Biochemist: Which surface of the methyltransferase CbiE does this minibinder cover?

The target sequence is MKGKIWVVGVGPGSPEYFTQKARKAIKGSDILIGYDLCLNAARDLIHDKTIIEMTWSNRDETLDYIKKEMTSGKNCSILRSGDPNFSGSSGIEDIYDRFPDAEIIPGISSVQVAAAKSKLSWDKIVLLTFHVTEDLENKKQSLLDSVRRREIVLLLSESRFMPKDVAKFLLSGGVDEKMPTTVYENLTLKNERIFHGNLKELAGKDFTYLSVVIIGK

The starting binder is MSREEKFEEIAKLAAEFEEKQAKNLPILLEKLANASPSERKKILDAYTESFMMEFMYFEMKVQEVLDS

Structural biologist: It covers loops bearing target Y35, W56, T133 and Y209, plus helical residues such as L37 and a strand's R80. Binder helix 1 sits near W56, while helix 2 spans the patch. All structures and outcomes here are computed, not measured.

Biochemist: What does D45→A do in binder helix 2?

Structural biologist: Computed binding holds steady. D45 hydrogen-bonds to target S90 and T133, whereas alanine only grazes them, so those bonds seem dispensable. The starting design remains the current lead.

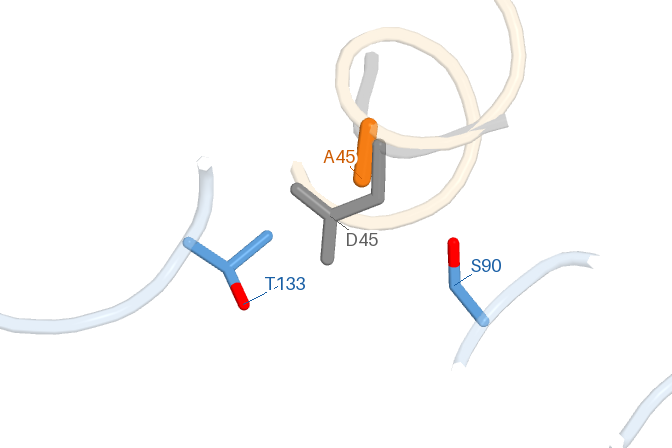
D45→A beside target S90 and T133, with the old side chain gray, the new one orange and target residues blue. These views use one predicted model apiece and draw its polar contacts as dashes; the discussion ignores those that don't recur across predictions.

Biochemist: And L28→F, in helix 1?

Structural biologist: The mutant comes out level in the prediction. Both side chains rest against target W56, and the ring brings no evident advantage. Binder S50 loses its hydrogen bond to target Y35, while K42 gains a salt bridge to target D97.

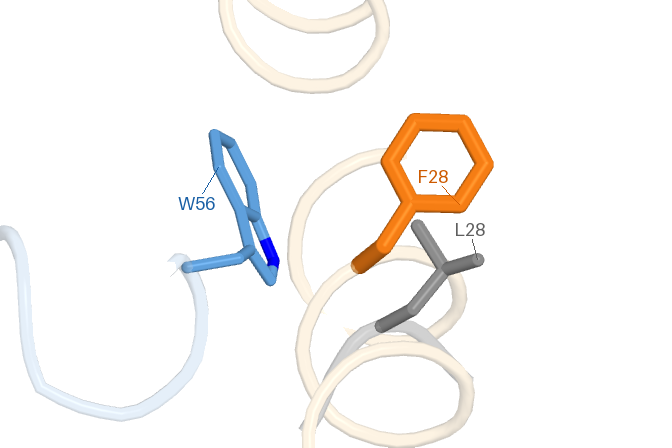
L28→F with target W56.

Biochemist: What about S50→D with Y57→H, both in helix 2?

Structural biologist: Computed binding goes down sharply. Aspartate trades serine's hydrogen bond to target Y35 for one to the W56 backbone. Histidine bonds to target D36 but loses tyrosine's contact with N40. Burying a charge between aromatic rings may be costly, though neither swap is isolated.

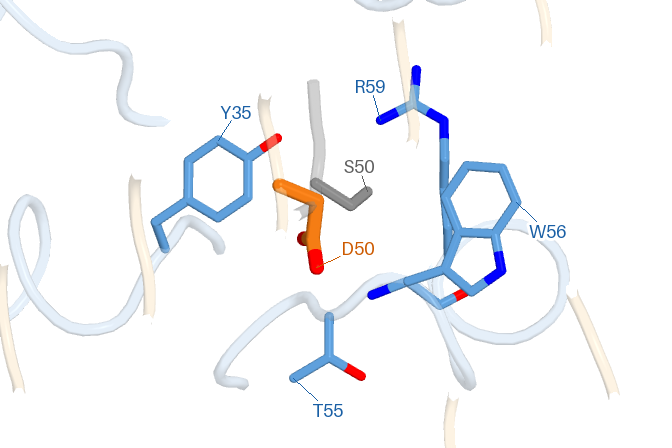
S50→D with target Y35, T55, W56 and R59.

Biochemist: How does D67→Y fare, at the end of helix 2?

Structural biologist: It scores about even with the current lead in the prediction. A salt bridge to target R193 becomes a hydrogen bond, so the charge appears optional.

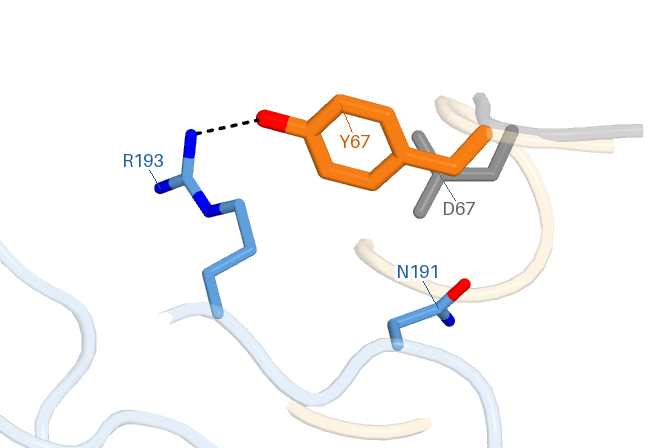
D67→Y with target N191 and R193.

Biochemist: And E49→D, mid-helix 2, together with D67→K?

Structural biologist: The pair is computed to be neutral. The shorter acid still reaches target R80, while lysine abandons R193 and lies against N191.

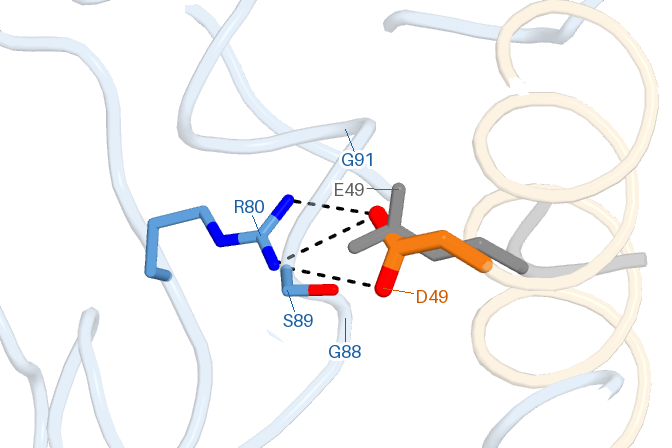
E49→D with target R80, G88, S89 and G91.

Biochemist: What happens with Y57→G?

Structural biologist: Computed binding hardly moves. Tyrosine covers target D36, L37 and N40, while glycine just brushes D36 and L37. Binder K61 replaces K20 as the salt-bridge partner of D36. The ring apparently is not essential.

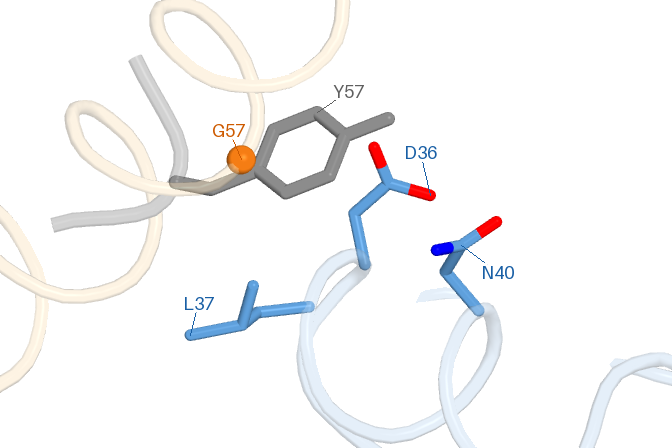
Y57→G with target D36, L37 and N40.

Biochemist: And D45→E with E49→D?

Structural biologist: They leave computed binding essentially unchanged. E45 touches target T133 without the former hydrogen bonds, and this time D49 misses R80. That salt bridge seems expendable too, although a new backbone bond from binder A46 to target S90 may compensate.

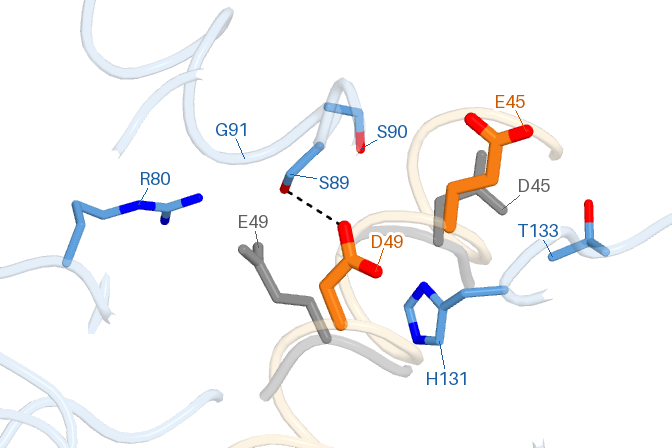
E49→D and D45→E with target R80, S89, S90, G91, H131 and T133.

Biochemist: What about I27→V in helix 1 with Y47→F in helix 2?

Structural biologist: This mutant comes out ahead in the prediction and becomes the current lead. Valine keeps isoleucine's contacts with target W56 and S57, and phenylalanine stays against W56. Shedding a methyl and a hydroxyl might improve the fit around that tryptophan, but the contacts show no clear cause, and neither swap can take sole credit.

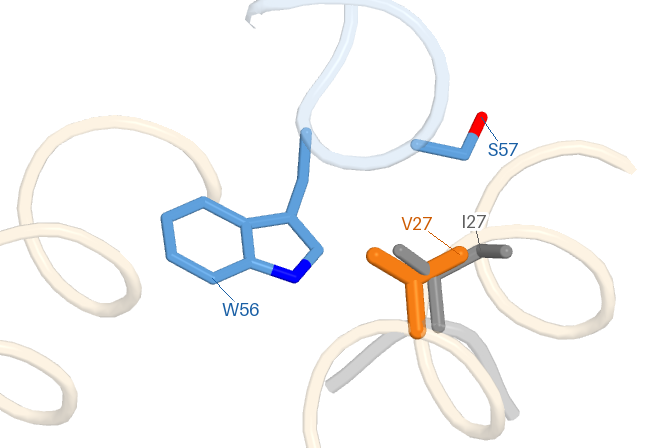
I27→V with target W56 and S57.

Biochemist: How about Y57→L with E64→D, further along helix 2?

Structural biologist: The combination is computed to be strongly unfavorable. Leucine keeps tyrosine's target neighbors, and D64 forms a salt bridge to target K190 where glutamate had no stable partner. Binder S50 loses its hydrogen bonds to target Y35 and W56. Since glycine was tolerated at 57, losing the ring is an insufficient explanation.

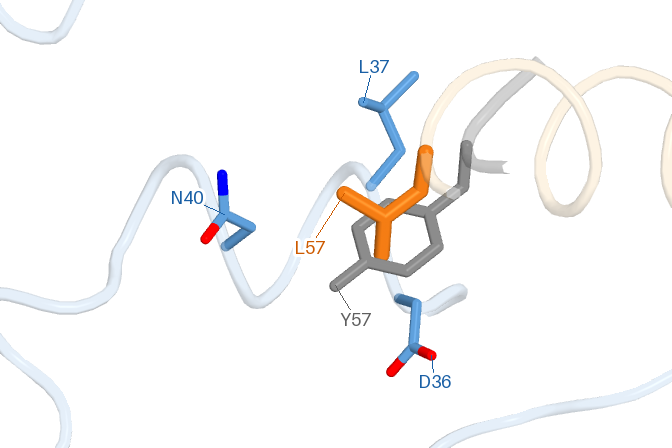
Y57→L with target D36, L37 and N40.

Biochemist: And K42→R, early in helix 2?

Structural biologist: Computed binding stays about where it was. Neither side chain makes lasting contact with the target, and the charge is preserved.

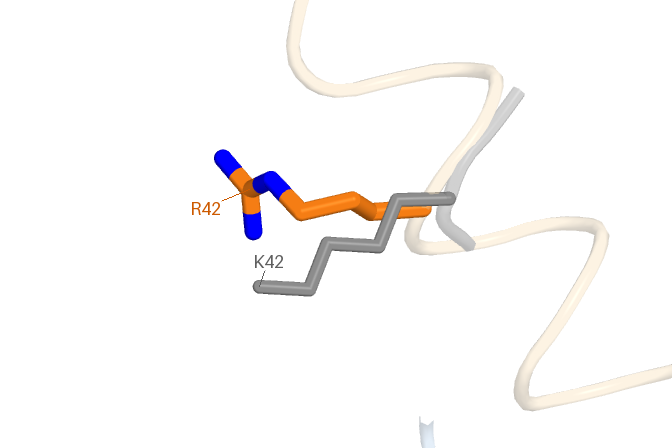
K42→R, with no target residue near enough to draw.

Biochemist: What comes of N24→Q in helix 1 with Y57→F?

Structural biologist: The mutant falls far behind in the prediction. Glutamine keeps asparagine's bond to the target S57 backbone but loses the side-chain bond and the W56 contact. Phenylalanine retains tyrosine's neighbors. The binder shifts, taking I43 and A46 off W56 and bringing its E54 near the like-charged target E53. The longer amide could be responsible, but the swaps are not separated.

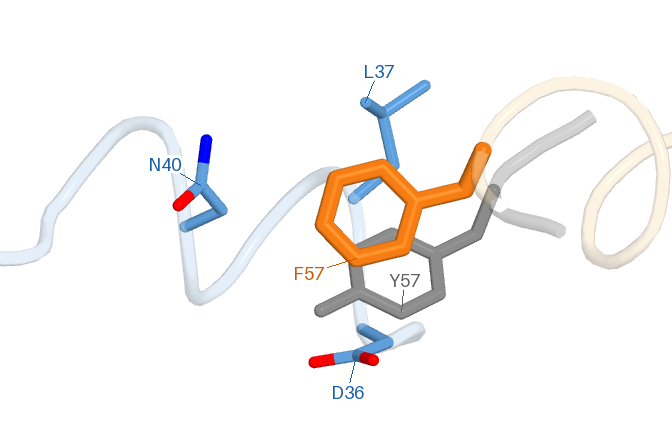
Y57→F with target D36, L37 and N40.

Biochemist: What does E49→Y do?

Structural biologist: Computed binding goes up, making this the current lead, with V27 and F47 retained. Glutamate paired with target R80. Tyrosine instead nestles against Y35, R80 and S90 and hydrogen-bonds to the S81 backbone. A ring with a polar tip probably fills this partly polar site better than an acid does.

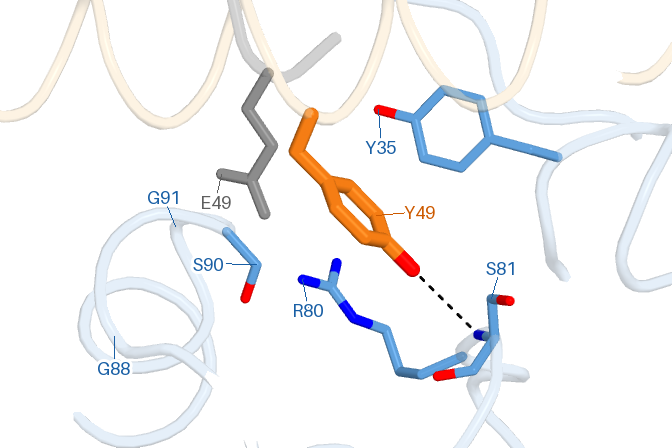
E49→Y with target Y35, R80, S81, G88, S90 and G91.

Biochemist: And F47→L?

Structural biologist: It scores far below the current lead in the prediction. Leucine still touches target W56, but binder Y49 loses its bond to target S81. A broad aromatic face may support W56 and seat the helix better.

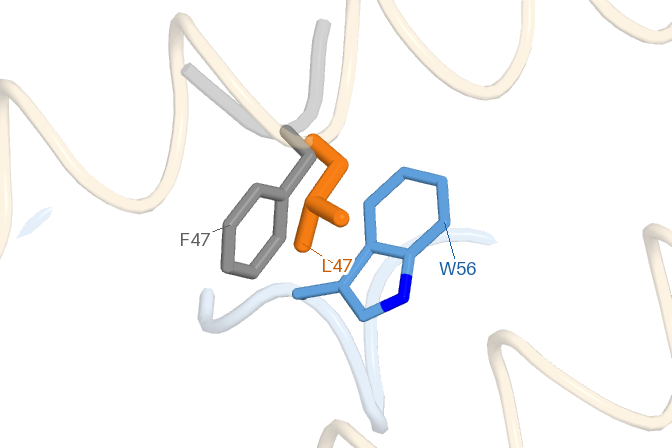
F47→L with target W56.

Biochemist: What about S50→P?

Structural biologist: Computed binding goes down steeply. Proline touches target Y35 but loses serine's hydrogen bond and W56 contact, and binder Y49 leaves Y35 and R80. Earlier mutants lost that bond harmlessly, so helix distortion is the likelier cause: proline has no backbone NH to donate.

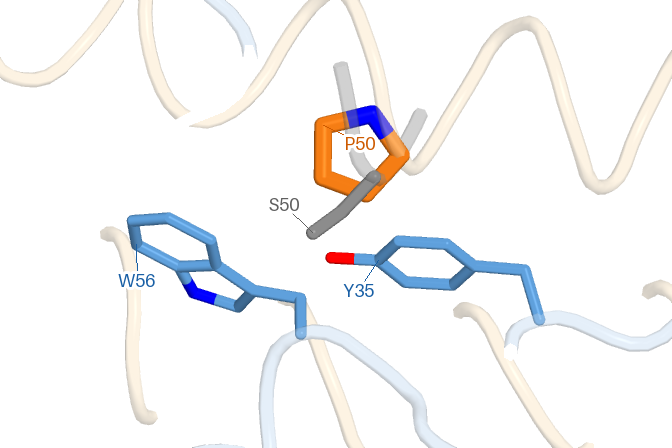
S50→P with target Y35 and W56.

Biochemist: How do K23→Y and K31→A fare in helix 1?

Structural biologist: Together they come out far behind in the prediction. Either residue at 23 only skims target S57. K31 lies along target W56 and forms a salt bridge with D60, and alanine does neither. That points toward K31→A, without isolating it.

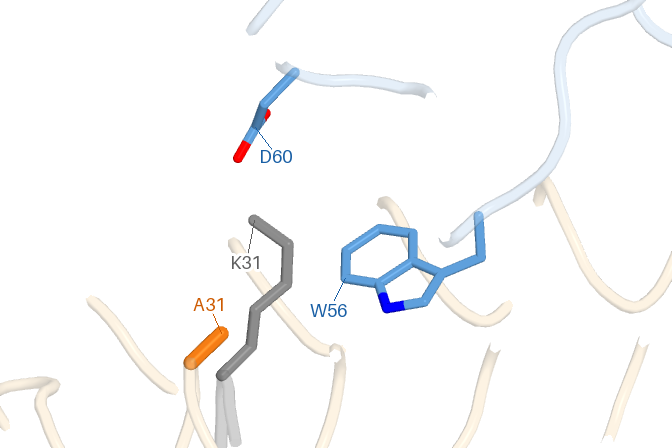
K31→A with target W56 and D60.

Biochemist: And V27→Q?

Structural biologist: The swap is computed to be unfavorable. Glutamine keeps valine's contact with target S57 but loses W56, suggesting that a compact nonpolar group suits the tryptophan better.

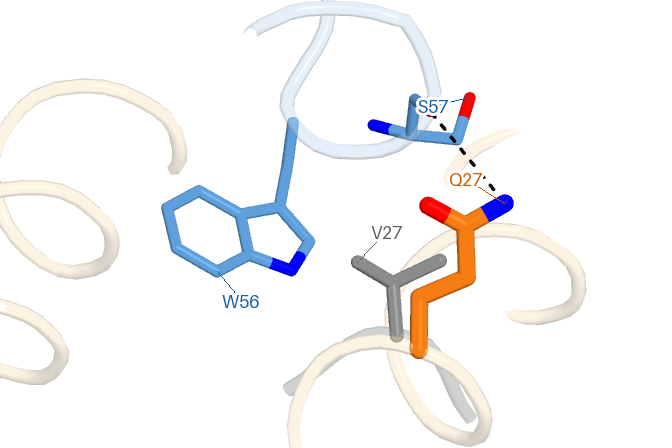
V27→Q with target W56 and S57.

Biochemist: Which design is best overall?

Structural biologist: The one carrying I27→V, Y47→F and E49→Y. It comes out far ahead of the start in the prediction, with a confidently modelled interface.

Its sequence is MSREEKFEEIAKLAAEFEEKQAKNLPVLLEKLANASPSERKKILDAFTYSFMMEFMYFEMKVQEVLDS

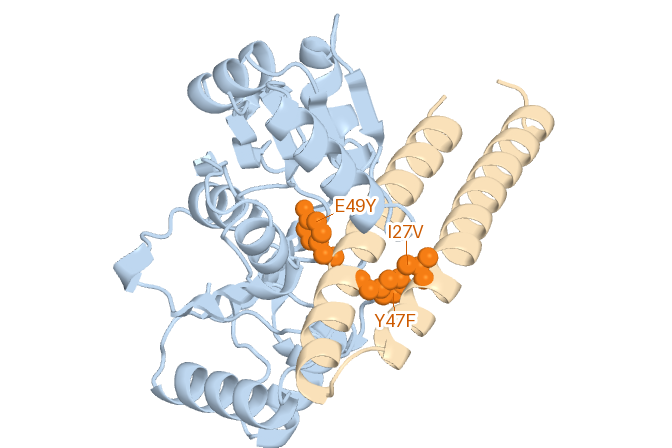
The final complex, with the target pale blue, the binder pale orange and side chains differing from the start as orange spheres.

Biochemist: So what does this target want from a binder?

Structural biologist: The predictions favor enclosing target W56 with a compact hydrophobe at binder 27, an aromatic at 47 and probably lysine at 31, which also reaches target D60. They favor tyrosine at 49 against target Y35 and R80, and keeping small, helix-compatible serine at 50. Binder methionines 52, 53, 56 and 60 cover target L37 and the Y209 loop, though they are never varied.

Positions 28, 42, 45 and 67 tolerate the swaps tried, and salt bridges to target R80 and R193 seem optional. The predictions argue against glutamine at 27, leucine at 47 and proline at 50. D50, Q24, A31 and histidine, leucine or phenylalanine at 57 warrant caution, but their predicted losses all come in paired swaps.